# Reading a nanobody interface on a pyruvate dehydrogenase subunit

The starting design is a 125-residue nanobody that brings all its CDR loops to bear on a bacterial target, the dihydrolipoyllysine-residue acetyltransferase component of the pyruvate dehydrogenase complex. The sequence used may be just one domain of that protein. Nothing here is measured: structures and outcomes alike are computed.

Target: MKVEVLLPQWGMGMSEGTITSWLKKVGDRVQEDEPLAEIEAEKATQELESPAAGTLAEILVEEGQETKVRTVIAIIETD

Starting nanobody: QVQLVESGGGSVQAGGSLRLSCAASGRSVSKLIMAWFRQAPGKERENVAVIFIIDDSTYYAESVKGRFTISRDNAKNTVYLQMNSLKPEDTAVYYCAAVRPWYWLNYGAGTFSYWGQGTQVTVSS

Structure prediction before any mutation:
């Protein structure tokens, strides 16, 4: 089963964020709430946490790319 | 996995103040979008205030702006609602709610995943 990882809206007026680093690579096993990436948004850094346990199957947005909130940025394969 | 417990409700005369508390467990309030909702008899549950994660940015329903303040204490893992200049129209059961950021879509109750049991606030004229 595939779970889409969306760029979350951490702030009321946040429309975009930039992935400053991926902390995992495709093929890595991850747990729910495990940090996947660091995001810069509105001059603050946030850790993006996995919404599910599974395998990081795809990374869809590269480091340094400014991305709109709710864009799918990665895929977690569960089961 | 996230549990929310409200406290601080009670009866107060119009013009008075109350502070509600929402103690969270299972996850830090610094990683949750937190909100207060209220429900008066015969009415739908309505959003009162939301506190976000970045810079503790806040949203308030128009009916409470300037009178209510939502705040967060990360050390106590608790969110507060300071209610000043209370009116009889503020009488309701107040609920603490939370959602993980990737599920937040709007200010409606359906967005929020975790709910407390509610605490009664009664404002008499």
């Amino acid at each position: 089963m595939k779970v889409e990882v969306l760029l979350p809206q951490w702030g009321m007026g946040m429309s975009e964020g930039t992935i400053t680093s991926w902390l995992k690579k495709v093929g890595d096993r991850v747990q729910e709430d495990e940090p996947l990436a660091e995001i810069e948004a509105e001059k603050a850094t946030q850790e993006l946490e996995s919404p599910a346990a599974g395998t990081l199957a795809e990374i869809l947005v590269e480091e340094g790319q400014e991305t709109k909130v709710r864009t799918v940025i990665a895929i977690i394969e569960t089961d | 996995q996230v549990q929310l417990v409200e406290s601080g409700g009670g009866s107060v005369q119009a013009g008075g103040s109350l502070r509600l508390s929402c103690a969270a467990s299972g996850r830090s309030v610094s990683k949750l979008i937190m909100a207060w909702f209220r429900q008066a008899p015969g009415k739908e549950r309505e959003n009162v205030a939301v506190i976000f994660i970045i810079d503790d940015s806040t949203y308030y329903a128009e009916s409470v702006k300037g009178r209510f303040t939502i705040s967060r204490d990360n050390a106590k893992n608790t969110v507060y609602l300071q209610m000043n200049s209370l009116k009889p129209e503020d009488t309701a059961v107040y609920y603490c709610a939370a959602v993980r950021p990737w599920y937040w879509l709007n200010y409606g109750a359906g967005t929020f995943s975790y709910w407390g049991q509610g605490t009664q606030v009664t404002v008499s004229s």

Residues are numbered sequentially along each chain, not by an antibody scheme.

In CDR2, F52, I53 and I54 gather around the target loop that carries W10, G11 and M12, while S57 hydrogen-bonds to that loop's backbone. R27 and K31 of CDR1, with R100 of CDR3, form salt bridges to an acidic patch made of target E32, D33 and E49. The rest of the CDR3 footprint runs across target P8, Q9, W10, E49, P51 and R70.

Each step mutates the best design so far, the incumbent, and is judged against it.

## CDR2 and the target's W10 loop

The first step is T58A, at a CDR2 threonine that only grazes target M12. The mutant is predicted to bind more tightly and becomes the incumbent. Alanine grazes M12 just as threonine does, so the contacts do not explain the gain.

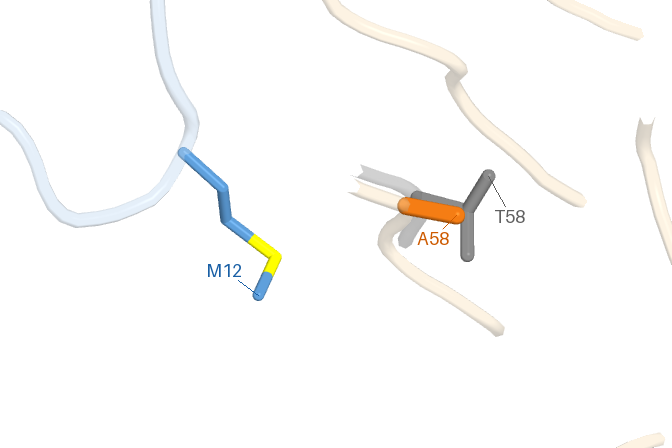
T58A beside target M12, with the old side chain in gray, the new one in orange and target residues in blue. Dashes in these pictures mark polar contacts in a single prediction; some don't hold up in repeat predictions, and the text doesn't count them.

Next comes I54P. The isoleucine rests against target W10, A41, E42 and Q46, and its backbone hydrogen-bonds to that of W10. Predicted binding is far weaker, and the model cannot place the nanobody with any certainty. Proline has no amide hydrogen and restricts the backbone, either of which could upset the pairing with W10.

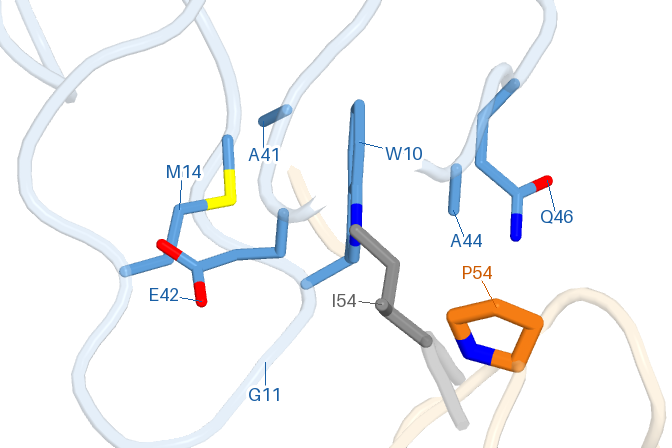
I54P with target W10, A41, E42 and Q46 among the surrounding residues.

F52N replaces a ring that lies across target W10, G11 and M12. This design is predicted to bind much more weakly, again with no reliable binding mode. A small polar amide is probably a poor substitute for a broad nonpolar face on this loop.

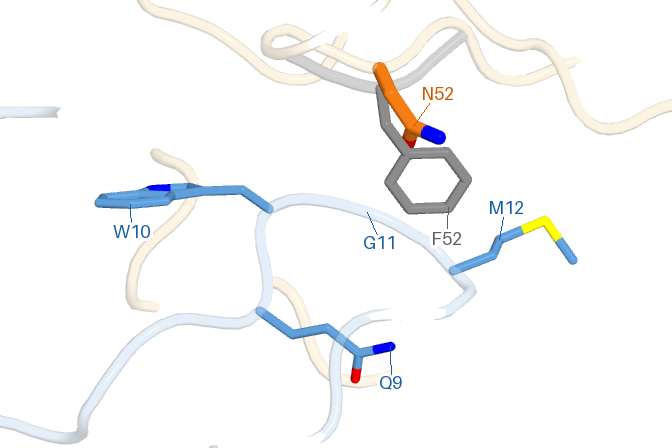
F52N next to target Q9, W10, G11 and M12.

## The acidic patch

R100K changes the CDR3 arginine that pairs with target E32 and D33. The prediction is for tighter binding, so K100 joins A58 in the incumbent. Lysine keeps the same salt bridges, while the binder's I54 slips away from target Q46. The smaller charged group may fit better, though the contacts give no clear reason.

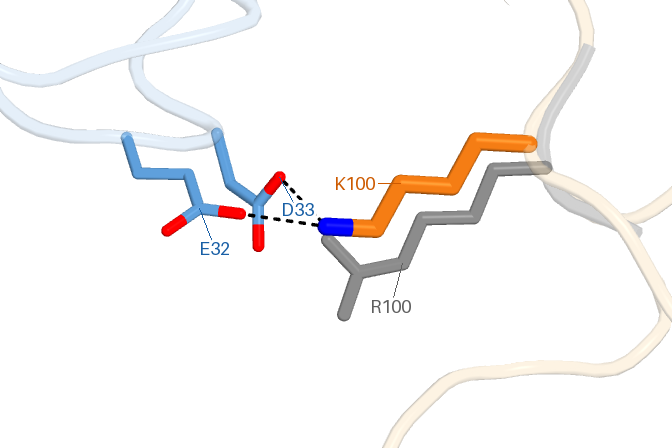
R100K facing target E32 and D33.

## Side chains and backbone along CDR2

In the incumbent, F52 covers target G11 and M12, and F52I swaps it for a branched aliphatic residue. The mutant is expected to bind far more weakly, and no dependable arrangement of the complex emerges. Being nonpolar is evidently not enough here, which suggests that the flat shape of the ring matters.

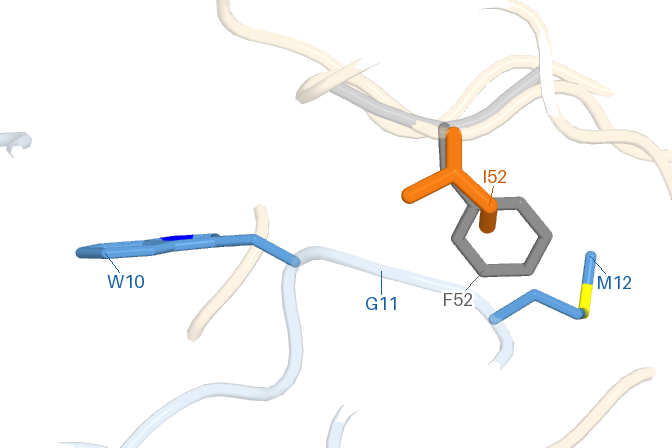
F52I alongside target W10, G11 and M12.

I53Y alters a residue that both leans on target W10 and hydrogen-bonds to it, backbone to backbone. Modelled binding weakens sharply. Tyrosine still touches W10, but the hydrogen bond is gone. The binder's I54 also loses target A41, and in CDR3, P101 loses W10 and W102 loses P8. Some new contacts form, but the bulkier ring seems to push the nanobody out of register.

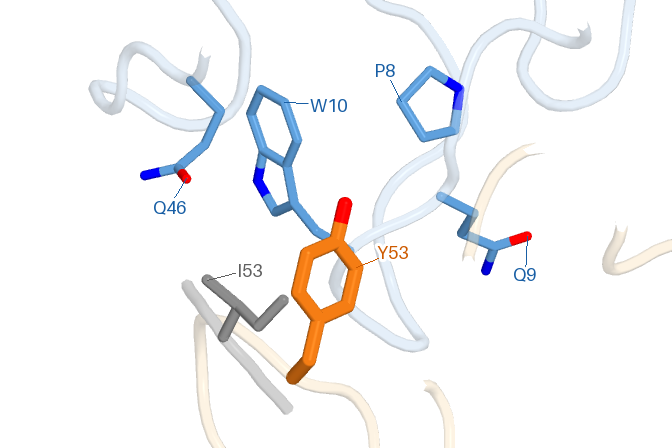
I53Y near target P8, Q9, W10 and Q46.

A58P returns to the position that just brushes target M12. The result is predicted to bind more weakly, so alanine stays. Proline brushes M12 too, but the neighbouring S57 loses its hydrogen bond to the M12 backbone. A residue on the margin can apparently matter through the way it shapes its neighbours.

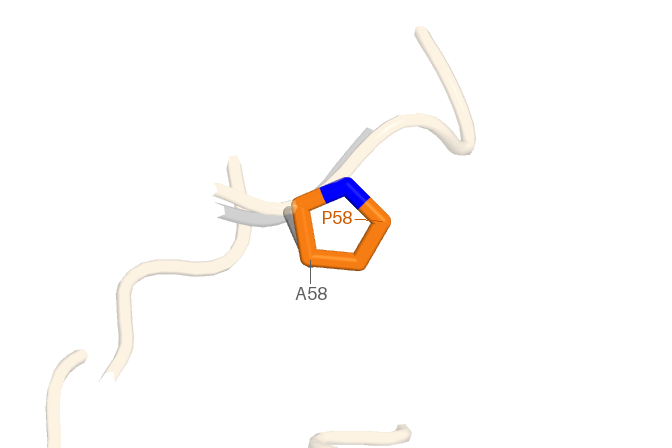
A58P, with no target residue close enough to be drawn.

The next step is I54E + Y107K. I54 contacts target W10, A41 and E42, while Y107 of CDR3 skims target M12. Together the mutations are predicted to bind far more weakly. E54 touches target A44 and hydrogen-bonds to Q46 but loses the backbone pairing with W10, and K107 finds no lasting partner. Contacts made by the binder's R27, P101 and W102 drop out too. An acid may be unwelcome so near target E42, although the two mutations cannot be separated.

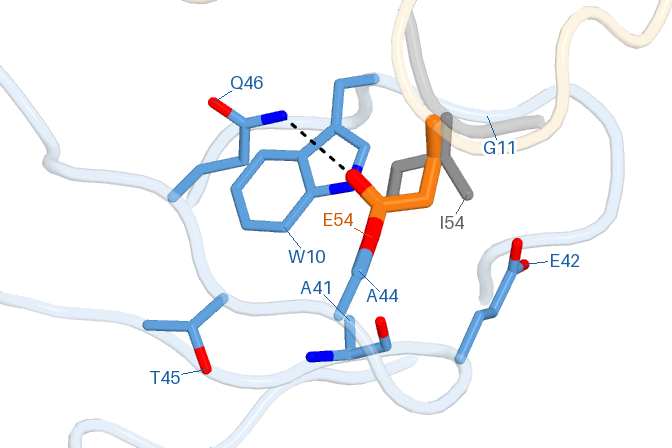
I54E among target W10, A41, E42, A44 and Q46.

F52Y adds a hydroxyl to the ring over target G11 and M12. Predicted binding is weaker, though the setback is smaller than with asparagine or isoleucine. Tyrosine covers target W10, G11 and M12, but the binder's I54 loses target A41, W102 loses P8, and W104 loses its backbone hydrogen bond to R70. The ring probably preserves the local fit, while the hydroxyl may nudge the rest of the interface.

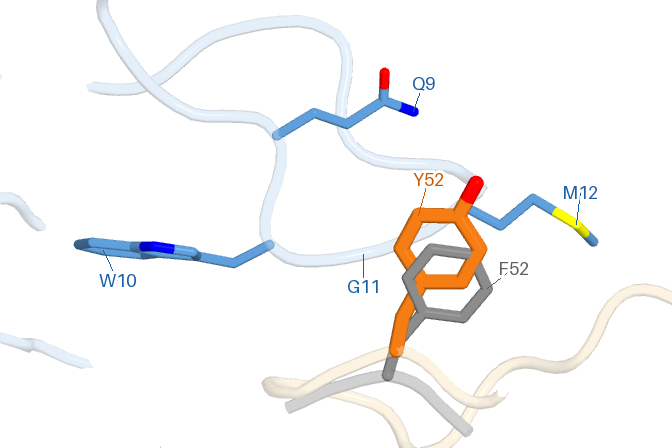
F52Y against target Q9, W10, G11 and M12.

## Around target E49 and the nearby strands

W102N shrinks the CDR3 tryptophan that spans target P8, E49 and P51. This mutant is computed to bind much more weakly. Asparagine gives up those contacts for a backbone hydrogen bond with target Q9. The binder's Y103 moves onto target L6 and R70, and L105 loses its backbone hydrogen bond to R70. That rearrangement of the loop may matter as much as the missing ring.

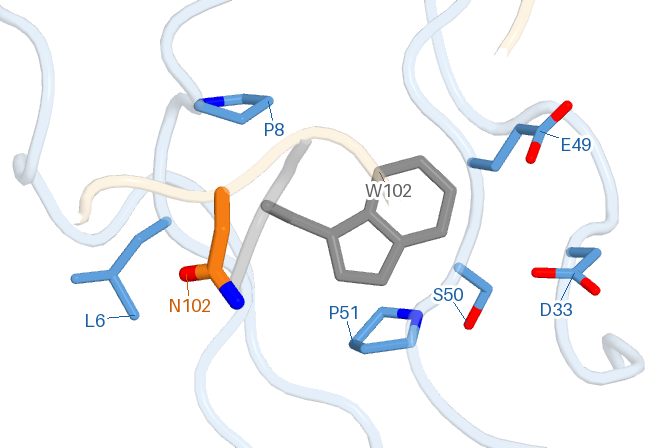
W102N with target L6, P8, D33, E49, S50 and P51.

K31R keeps the positive charge of a CDR1 residue that pairs with target E49. The design is predicted to bind far more weakly. Arginine retains the salt bridge, but the binder's R27 loses target D33, and I54 loses both A41 and its backbone bond to W10. The larger charged group may be able to engage E49 only by shifting the whole nanobody.

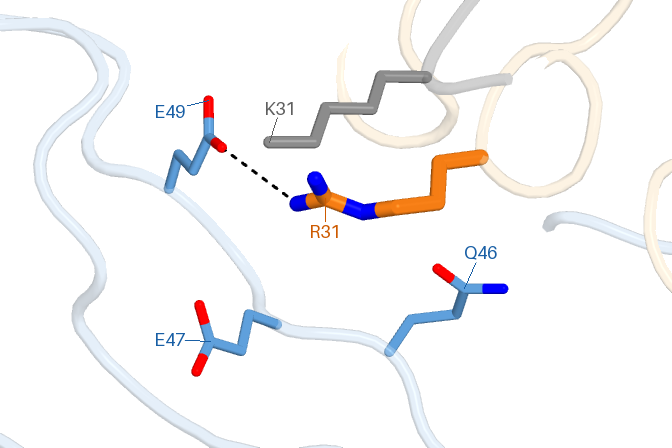
K31R near target Q46, E47 and E49.

I54F puts a ring where isoleucine meets target W10, A41 and E42. Here the model expects much weaker binding. Phenylalanine touches target W10, A44 and Q46, but no longer pairs with the W10 backbone, and the binder's W102 and W104 lose their respective links to P8 and R70. The site appears too snug for an aromatic side chain.

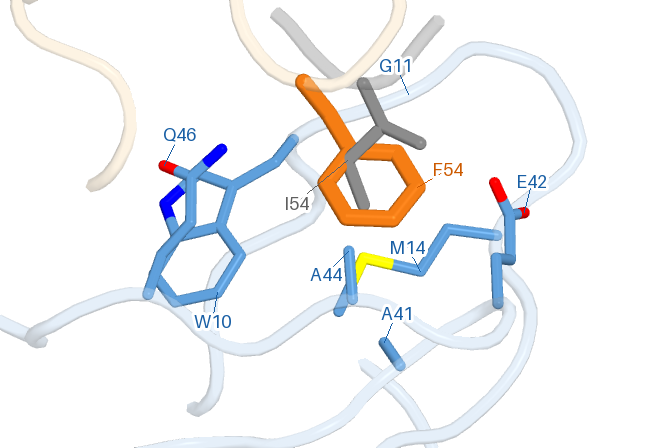
I54F amid target W10, A41, E42, A44 and Q46.

## CDR3 between target P51 and R70

W104F + L105E changes neighbours whose backbones each hydrogen-bond to target R70, with W104 also lying against target Q9. Predicted binding is essentially unchanged, and the incumbent stays. Phenylalanine does what tryptophan did, while E105 trades the backbone bond for side-chain contact and a salt bridge with R70. Both mutations may be neutral, or one may offset the other.

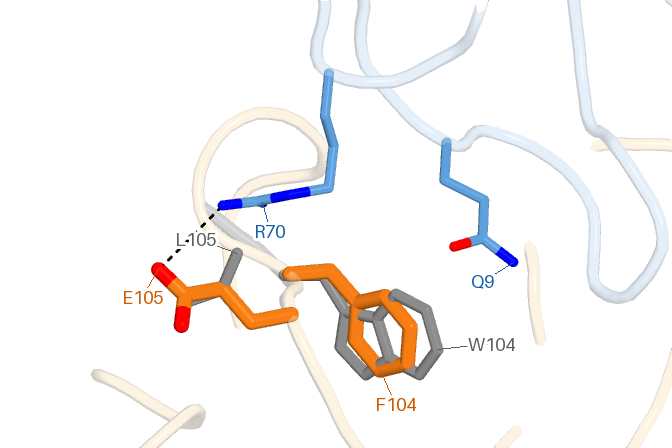
W104F + L105E beside target Q9 and R70.

Y103E + Y107Q removes a tyrosine that hydrogen-bonds to the backbone of target P51 and another that skims target M12. The pair is predicted to bind more weakly. Neither replacement keeps a consistent hold on the target, although the binder's W104 gains a hydrogen bond to Q9. Losing the bond to P51 is a plausible cause, but neither mutation is tested alone.

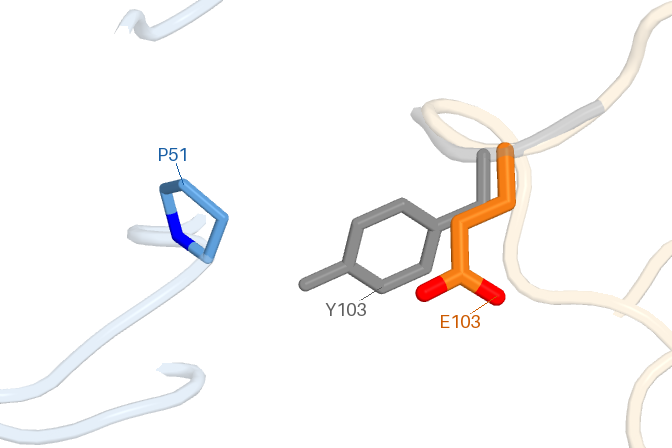
Y103E next to target P51.

W102Q + L105E combines a change at the tryptophan over target P8, E49 and P51 with one at the leucine whose backbone bonds to target R70. This combination is predicted to bind more tightly, and both mutations enter the incumbent. Q102 makes only light contact with target L6, P8, E49, S50, P51 and R70, while E105 lies against R70 and forms a salt bridge with it.

Neither mutation can take the credit alone, since L105E brings no net gain when paired with W104F. Glutamine, longer than asparagine, may fill enough of the tryptophan's space while the salt bridge steadies the loop.

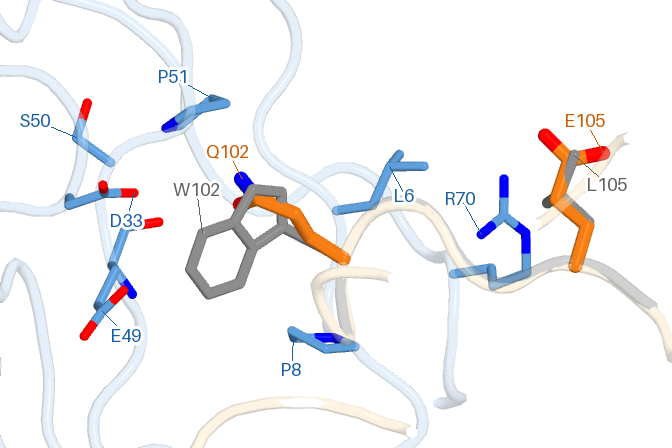
W102Q + L105E with target L6, P8, E49, S50, P51 and R70.

## The faces of target W10 and M12

F52L + Y107I replaces the ring across target W10, G11 and M12, along with the tyrosine at the edge of M12. Computed binding falls steeply. Leucine reaches the same residues as phenylalanine, I107 has no stable contact, and the binder's Y59 settles against M12. The contacts alone do not explain the loss. It fits a preference for a ring at 52, but Y107I may contribute.

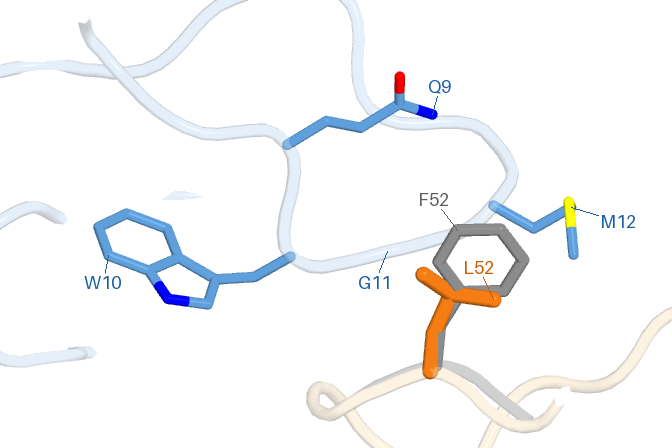
F52L over target Q9, W10, G11 and M12.

F52Y + P101D changes that same ring and the CDR3 proline that rests on target W10. The mutant is predicted to bind far more weakly. Tyrosine keeps the ring's contacts, D101 touches target P8 and hydrogen-bonds to W10, and the binder's I54 loses target E42. F52Y alone is already unfavorable in an earlier incumbent, and exchanging proline's nonpolar contact for a charge may add to the cost.

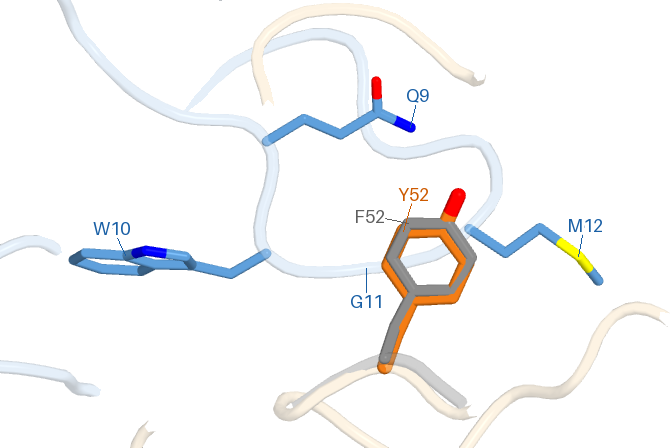
F52Y, from the paired mutation, beside target Q9, W10, G11 and M12.

## What this target asks of a binder

The best design carries T58A + R100K + W102Q + L105E. It is predicted to bind far more tightly than the start, and its interface is modelled with confidence.

Final nanobody: QVQLVESGGGSVQAGGSLRLSCAASGRSVSKLIMAWFRQAPGKERENVAVIFIIDDSAYYAESVKGRFTISRDNAKNTVYLQMNSLKPEDTAVYYCAAVKPQYWENYGAGTFSYWGQGTQVTVSS

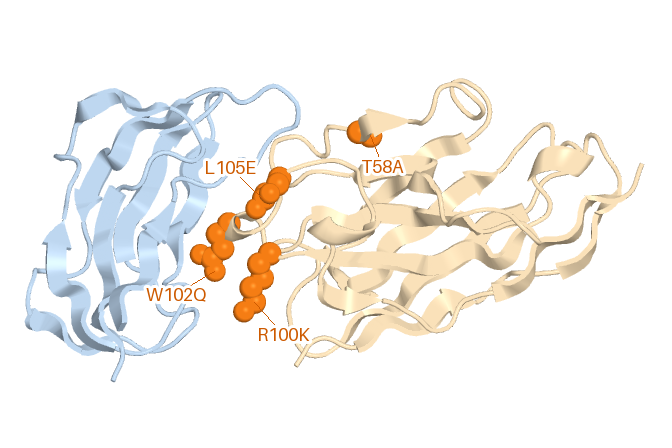
The final complex, with the target in pale blue, the nanobody in pale orange and the side chains that differ from the start as orange spheres.

The predictions favor a close, largely nonpolar fit around target W10, G11 and M12. In the binder, that means phenylalanine at 52 and isoleucines at 53 and 54, with their backbones paired to W10. P101 against W10 and the hydrogen bond from S57 to M12 complete the grip, and alanine is the preferred residue tried at 58.

Around that core, the models favor complementary charges. The binder's R27, K31 and K100 meet the target's acidic E32, D33 and E49, with lysine preferred to arginine at both 31 and 100. On the target's R70 side, they favor E105 together with Q102, and an aromatic residue at 104 against target Q9.

The predictions argue against proline at 54 or 58, larger rings at 53 or 54, asparagine at 102 and every replacement tried for F52. Removing Y103 or Y107 never helps, though it is tested only in pairs. Above all, they warn against side chains that keep their own contact while pulling CDR2 away from the backbone of the target's W10 loop.